Q: The target is a Fis family transcriptional regulator from Burkholderia, with this sequence: MMNKRMAHEASAKTMLLPLPLALVRSISLENHMSLAAMRSGYGSAETLCVLLRVLYMLFFMLDGSYGDGDIPRLLETESALEKSVHAVASGKDWHLDEASLLAMEEVMSRFDEVVANVSVSLYQESWEKTAEFARSALQSPIPASQVGEVWLLAE

The starting minibinder is: NDIIDEFIEEIEEVFKSGGKKSLLKAVFLISVFFEELYDENDEDAIEEFYFELIDRLEDALDDKDVDDEFKKRVKFLLQVLKALYRTFYALFR

In silico complex, binder last:
Amino acid sequence: MMNKRMAHEASAKTMLLPLPLALVRSISLENHMSLAAMRSGYGSAETLCVLLRVLYMLFFMLDGSYGDGDIPRLLETESALEKSVHAVASGKDWHLDEASLLAMEEVMSRFDEVVANVSVSLYQESWEKTAEFARSALQSPIPASQVGEVWLLAE
Amino acid sequence: NDIIDEFIEEIEEVFKSGGKKSLLKAVFLISVFFEELYDENDEDAIEEFYFELIDRLEDALDDKDVDDEFKKRVKFLLQVLKALYRTFYALFR
């Protein structure tokens, strides 16, 4: 569980550097252990919440610099996590089916690539945007090509 | 204290919206709030948030005017809330 407190004490010069390697490793370990728990049938509310954090932090860390497959992959994975939440709400176990696990693995791999190169400042700003999204009226921060853009204009 | 009341109102508003992703959003909102309270090392605020939210959700379960589908979602959120609180409580000890 990584928090923004470690980043707020950085000097202005340090804010432009990548995250400390120890922090990157700790973040990756927690993320991969949570995915493994979901795969092996030991998932929980906590492990799902870690995966949600991975999803939304990745979106904000990309900061508008999306590759061709990024947005579709994020949307697919959000839908997979939504399906898991609804299944548990109907009395089923915390799990991801095979297709959902594959989608989440791709997001996890992309997250690892991005977080290894993200600046301290961008990581901190991304968490702030993630928390702001969580407290907002928006259902998702991820634009769907025909639907997601409407969020900013929806009443 | 006022911040916690506002946060609980935000969760209730997410539930009233009834959108397809409202359940996922509520789960994530609870998780983010616990994370931020933990970052501030405010164990009393975490406990207050937990018990106040529990009370409001349990009141909804006892209200005969609340429909059964909403009650199912409330039961799920209670399950999530209790699991997340147990994790944060263990981290303080």
């Amino acid at each position: 569980m990584m928090n923004k407190r470690m980043a707020h004490e950085a000097s202005a010069k340090t804010m432009l550097l990548p995250l400390p390697l120890a922090l990157v490793r700790s973040i990756s370990l927690e993320n991969h252990m949570s995915l493994a728990a979901m795969r092996s049938g030991y998932g929980s509310a906590e492990t799902l919440c870690v995966l949600l954090r991975v999803l939304y932090m990745l979106f904000f860390m990309l900061d508008g610099s999306y590759g061709d497959g990024d947005i579709p992959r994020l949307l697919e994975t959000e839908s997979a996590l939504e399906k898991s939440v609804h299944a548990v709400a109907s009395g089923k176990d915390w799990h991801l089916d095979e297709a959902s696990l594959l989608a989440m693995e791709e997001v996890m791999s992309r997250f690892d690539e991005v977080v290894a190169n993200v600046s301290v400042s961008l990581y901190q700003e991304s968490w702030e945007k993630t928390a702001e999204f969580a407290r907002s009226a928006l259902q998702s921060p991820i634009p769907a090509s025909q639907v997601g853009e409407v969020w900013l204009l929806a009443e | 204290n006022d911040i916690i009341d506002e946060f609980i109102e935000e969760i209730e508003e997410v539930f009233k919206s009834g959108g397809k992703k409202s359940l996922l959003k509520a789960v994530f909102l609870i998780s983010v709030f616990f994370e931020e309270l933990y970052d501030e090392n405010d164990e009393d605020a975490i406990e207050e948030f937990y018990f106040e939210l529990i009370d409001r959700l349990e009141d909804a379960l006892d209200d005969k005017d609340v429909d059964d589908e909403f009650k199912k979602r409330v039961k799920f959120l209670l399950q999530v809330l209790k699991a997340l609180y147990r994790t944060f409580y263990a981290l303080f000890r």

Every structure and outcome here reflects how a predictive model sees the interface, and none is a laboratory measurement.

The first step is L29T in the binder's helix 2, where leucine lies against target A134 and R135. What happens?

A: It is predicted to be harmless, so the starting design remains the reference, the best design so far. T29 still touches target A134 and hydrogen-bonds to its backbone, but no longer reaches R135. The new bond may make up for the shorter side chain.

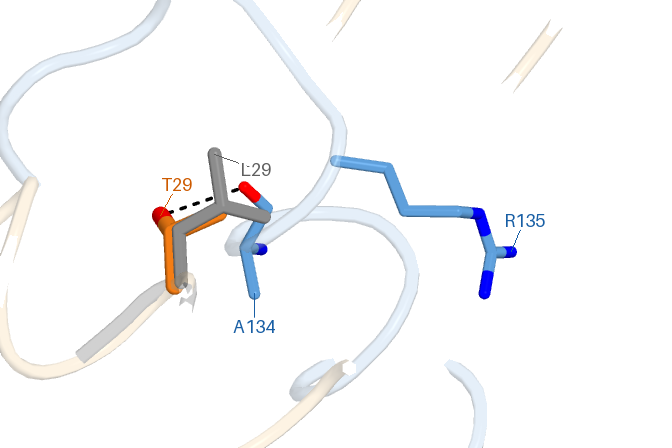
L29T near target A134 and R135, with the old side chain in gray, the new one in orange and target residues in blue. Dashes in these pictures mark polar contacts in a single prediction; only those that persist from model to model count as bonds in the text.

Q: How about S22Y with L91W? Binder S22, in helix 2, makes a backbone hydrogen bond to target Q139, while L91, in helix 4, only grazes target M1.

A: The pair underperforms in silico and is dropped. Y22 rests against target H86 and loses the Q139 bond, while W91 settles against M1. Binder L24 also loses contact with target V85. The added bulk may disturb how helix 2 sits, but either mutation could be responsible.

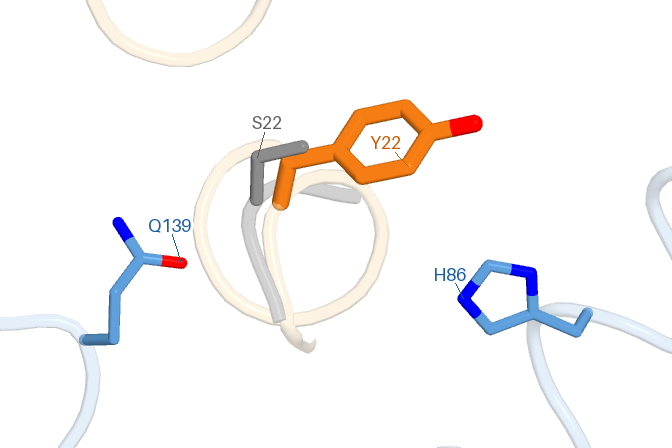
S22Y with target H86 and Q139.

Q: What does F33L do? This helix 2 phenylalanine just brushes target R135.

A: The prediction hardly moves, and the reference stays. L33 brushes the same arginine, so the aromatic ring seems to add little in this design.

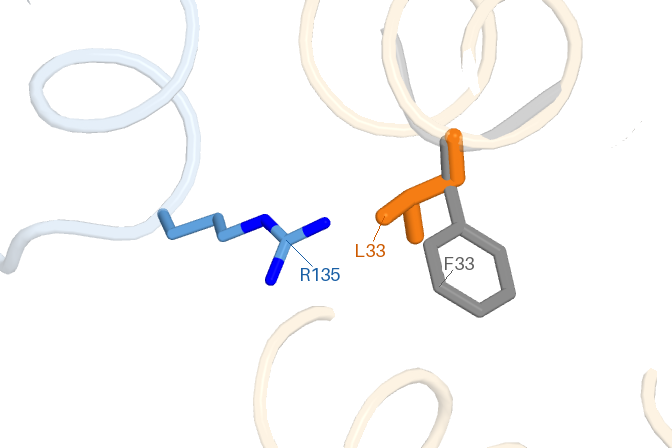
F33L beside target R135.

Q: Next come E35L and F76M. Binder E35, in helix 2, touches target M1 and W127. F76, in helix 4, lies against target V85, V88, A89 and W94.

A: By the model, this design is less likely to bind, so neither mutation is kept. L35 contacts target R53 and W127. M76 touches H86 and A89 but leaves V85, V88 and W94, and binder V80 parts from target A45. Methionine may cover that hydrophobic patch less well than a flat ring, though removing the charge at 35 could also matter.

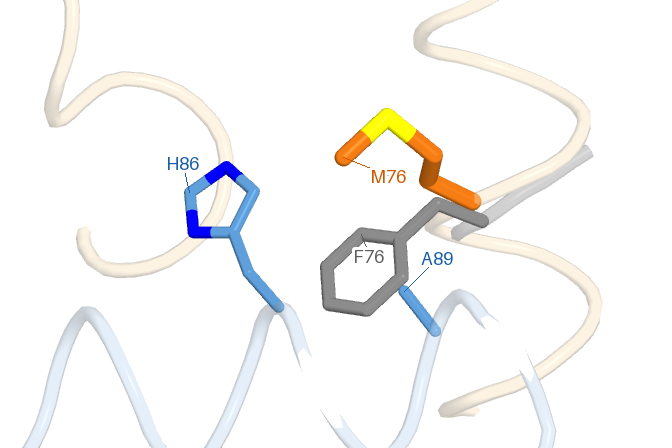
F76M with target H86 and A89, the old binder laid onto the new pose.

Q: And K25S? This helix 2 lysine hydrogen-bonds to the backbone of target F133, S136 and L138, and leans on F133 and A134.

A: It is predicted to be harmless, and the reference is unchanged. Serine gives up those contacts but hydrogen-bonds to target Q139. Binder K20 and S22 also gain bonds to Q139, and K21 to the target's S136 backbone. This rearranged network plausibly compensates for the lysine.

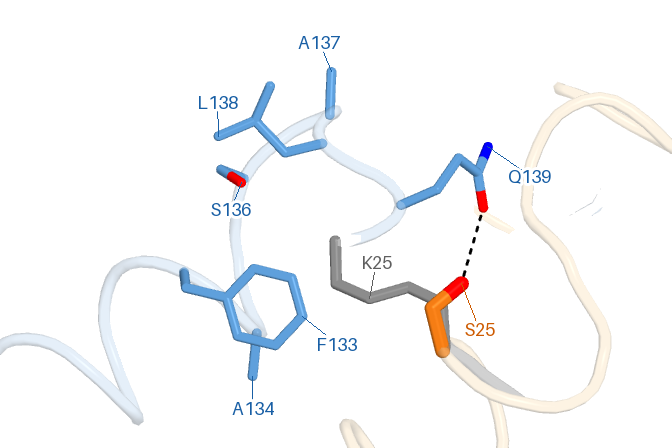
K25S with the target stretch from F133 to Q139.

Q: What about E40Q, at a helix 2 position with no lasting contact with the target?

A: It performs about as well in silico and is not carried forward. Q40 makes no lasting contact either, so its charge probably matters little to the interface.

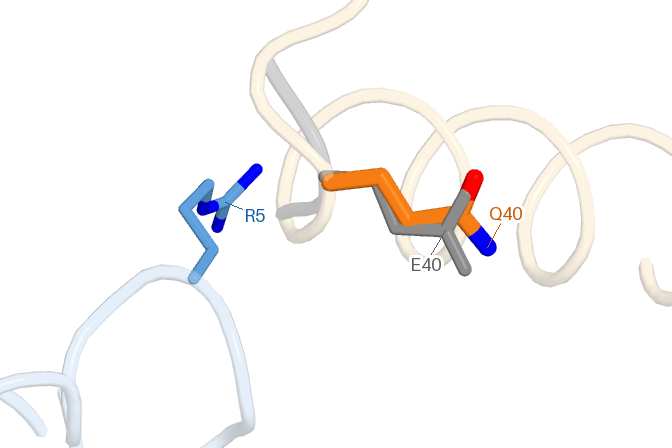
E40Q with target R5.

Q: The next step is K20P, in the loop before helix 2. The lysine touches target E82 and has a backbone hydrogen bond to H86. How does it fare?

A: It is predicted to be helpful and becomes the reference. P20 keeps the H86 bond and gives up the E82 contact. Its neighbor K21 now forms a salt bridge with target E82, and binder E6 forms one with target R135. Proline restricts the backbone, so it may hold the loop in a shape that presents K21 to the acidic surface.

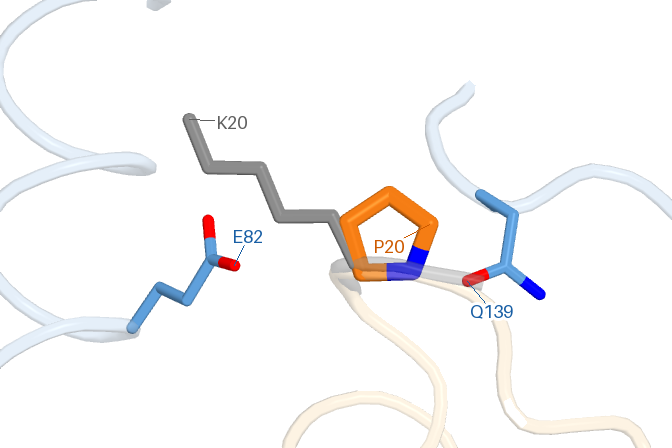
K20P with target E82 and Q139.

Q: What about E10D with N41Q? Binder E10, in helix 1, has a salt bridge with target R135 in this reference, and N41, in the loop after helix 2, skims target R5.

A: The combination is predicted to be harmful, so it is set aside. D10 only grazes R135, and Q41 finds no stable partner. Binder E6 also loses its bridge to R135, though E36 gains one, and L23 and L24 come away from target V85. Aspartate may be too short to hold the arginine, but its effect cannot be separated from that of N41Q.

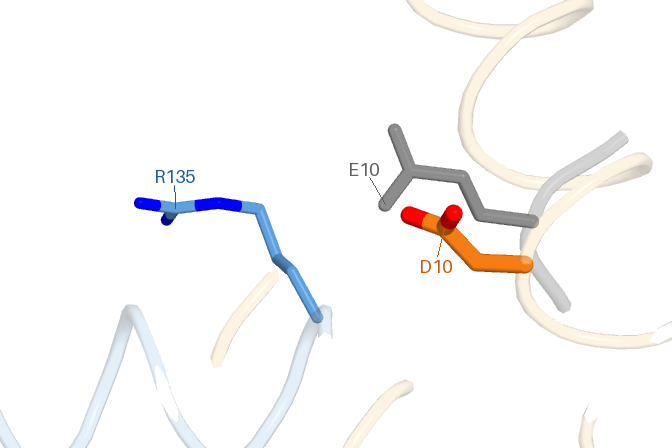
E10D beside target R135.

Q: How does F76L do? The binder's phenylalanine covers target V85, V88, A89 and W94.

A: It underperforms by a wide margin in silico, and F76 stays. Leucine touches the same residues, but elsewhere binder K21 loses its backbone bond to target Q139, L24 leaves V85 and L84 leaves E46. The smaller side chain may let this particular design shift, although the contacts at 76 do not explain so large a drop.

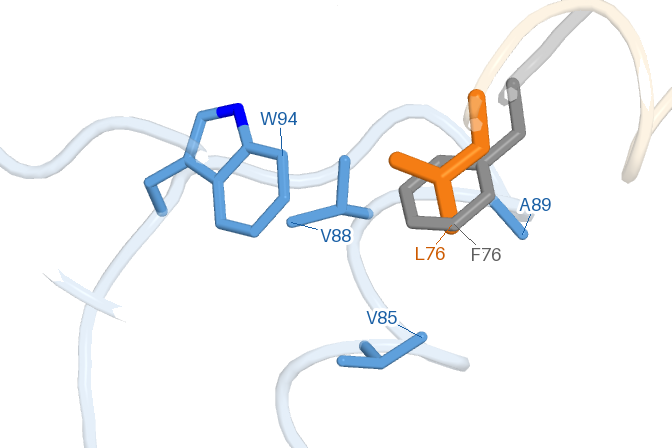
F76L against target V85, V88, A89 and W94.

Q: And K21L with E35F? Binder K21 lies along target E78, E82 and Q139, with a salt bridge to E82 and a backbone bond to Q139. E35 touches target W127.

A: The model finds this design less likely to bind, and the reference holds. L21 keeps the same neighbors and the backbone bond but cannot form the salt bridge, while F35 still touches W127. Hydrophobic side chains may be poorly suited to such charged surroundings, though neither mutation is tested alone.

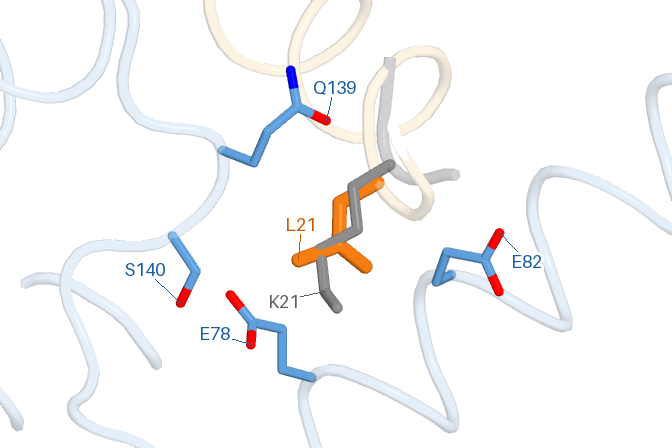
K21L with target E78, E82, Q139 and S140.

Q: What happens with E6D? This helix 1 glutamate forms a salt bridge with target R135.

A: It is predicted to be harmless, and the reference keeps E6. The shorter D6 loses touch with the target, so this bridge appears dispensable, perhaps because binder E10 also pairs with R135.

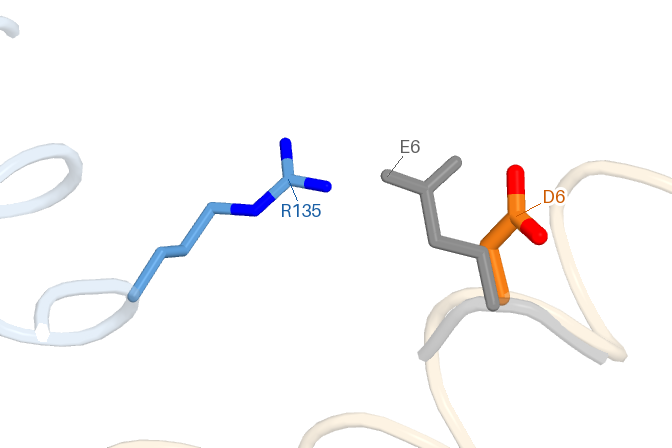
E6D near target R135.

Q: Now take V14K with S31Y. Binder V14, in helix 1, has no persistent target contact, and S31, in helix 2, touches target C49.

A: The pair outperforms the reference in silico and replaces it, with P20 retained. K14 hydrogen-bonds to the backbone of target R135 and S136. Y31 keeps the C49 contact, lies against R53 and hydrogen-bonds to it. Farther along, binder Y38 and N41 engage target K4. Both longer side chains seem to reach polar partners that the short ones could not, and the gain cannot be assigned to either alone.

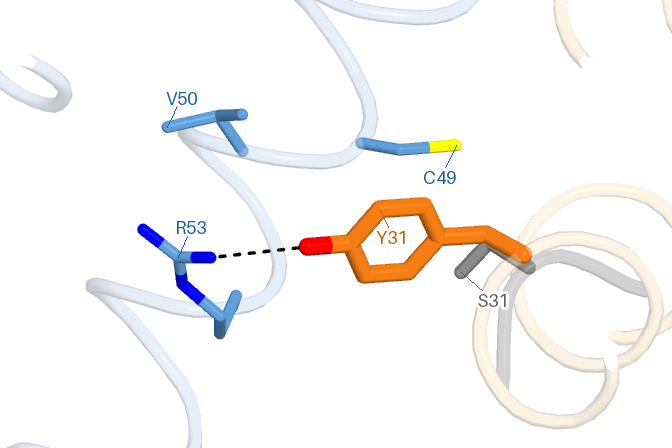
S31Y with target C49, V50 and R53.

Q: What do D39H and N41W do? Binder D39, in helix 2, hydrogen-bonds to the backbone of target M1 and K4 and touches N3. N41 rests against K4 and hydrogen-bonds to it.

A: They are predicted to be very harmful and are discarded. H39 keeps the M1 bond and touches M1 and R5, but loses K4, while W41 makes no lasting contact. Binder E6, E10 and K14 also lose their bonds to target R135, though E36 gains a salt bridge there. The target's positively charged N-terminal segment probably suits small acidic or polar partners better than rings, but the blame could lie with either mutation.

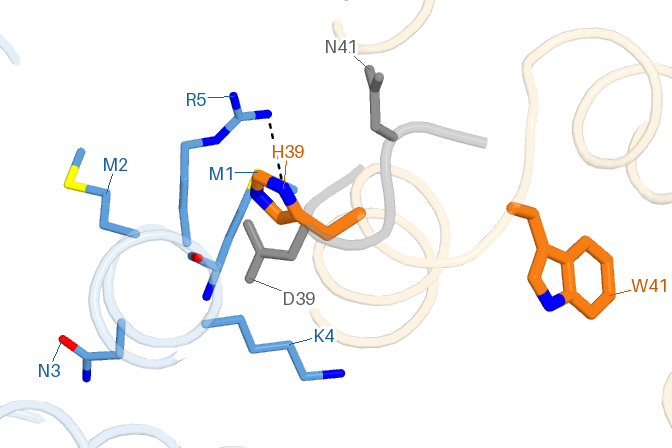
D39H and N41W with target residues M1 to R5.

Q: What about F76L on the current reference, where the phenylalanine again covers target V85, V88, A89 and W94?

A: Here it is predicted to be harmless, though it is not adopted. Leucine keeps the same partners, while binder K14 loses its bond to target R135 and L84 leaves A45. The same mutation fared far worse before K14 and Y31 arrived, so their added contacts may make the design less dependent on the ring.

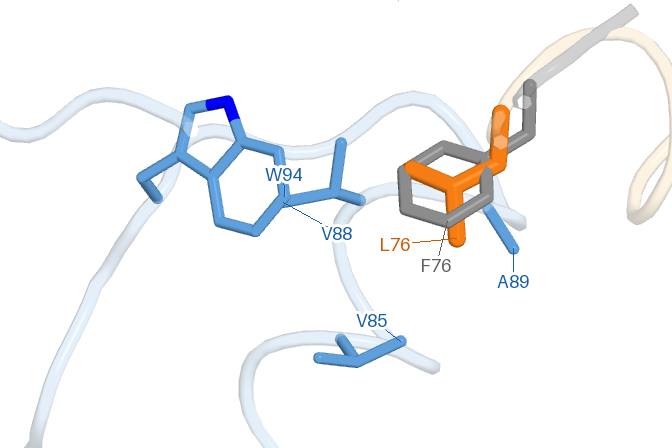
F76L with target V85, V88, A89 and W94.

Q: How about L24M with E35Q? Binder L24, in helix 2, touches target L52 and E82. E35 now has a salt bridge with target R53, a hydrogen bond to the M1 backbone and contact with W127.

A: By the model, the design is about as likely to bind, so the reference stands. M24 extends its contacts to target L81 and V85. Q35 keeps only W127, and binder Y38 and N41 release target K4. Broader hydrophobic contact may offset the polar losses, or both mutations may matter little.

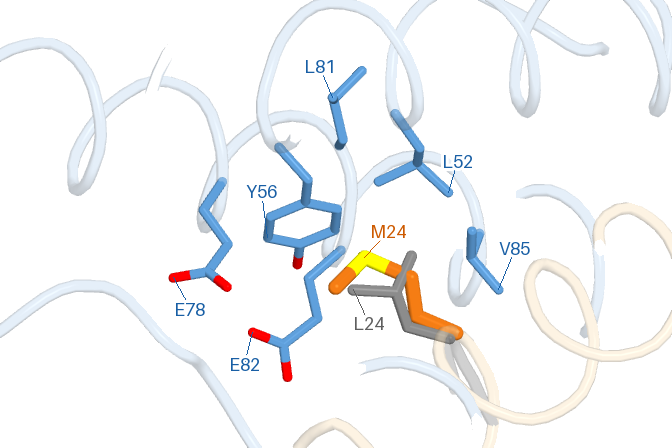
L24M among target L52, Y56, E78, L81, E82 and V85.

Q: Which design is best overall?

A: The one carrying V14K, K20P and S31Y, which far outperforms the start in silico and has a confidently predicted interface: NDIIDEFIEEIEEKFKSGGPKSLLKAVFLIYVFFEELYDENDEDAIEEFYFELIDRLEDALDDKDVDDEFKKRVKFLLQVLKALYRTFYALFR

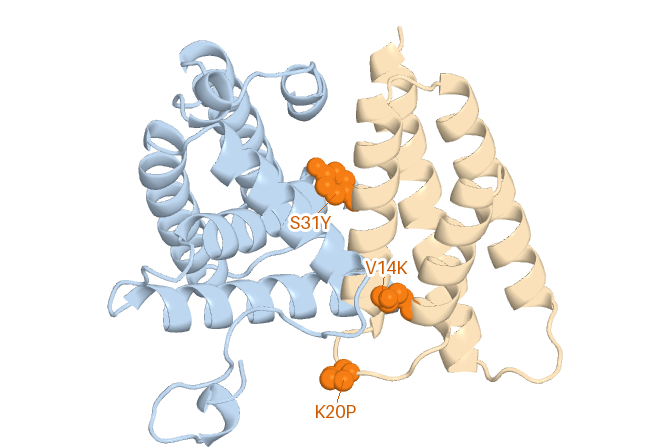
The whole final complex, with the target in pale blue, the binder in pale orange and side chains that differ from the start as orange spheres.

Q: What does this target want from a binder?

A: The predictions favor a hydrophobic center with polar edges. In helix 2, binder L23 and L24 meet target V85 and L52, F28 sits among L52, R53, Y56, T130 and A134, and V32 meets W127, A131 and A134. In helix 4, F76 and V80 cover the patch around target W94. Of these positions only 24 and 76 are varied, so the others' roles are inferred from contacts. Phenylalanine is the safer choice at 76, since leucine is tolerated in one background and very harmful in another.

Around that center, the model favors proline at binder position 20 and, as a pair, lysine at 14 for the target backbone at R135 and S136 with tyrosine at 31 for R53. Positions 6, 25, 29, 33 and 40 tolerate the substitutions tried.

Evidence from paired mutations is less certain, but it favors keeping binder E10 opposite target R135, K21 opposite E82, and D39 and N41 against the target's N-terminus. It argues against shortening E10, placing hydrophobic side chains at 21 or 35, and introducing bulky rings at 22 and 91 or at 39 and 41.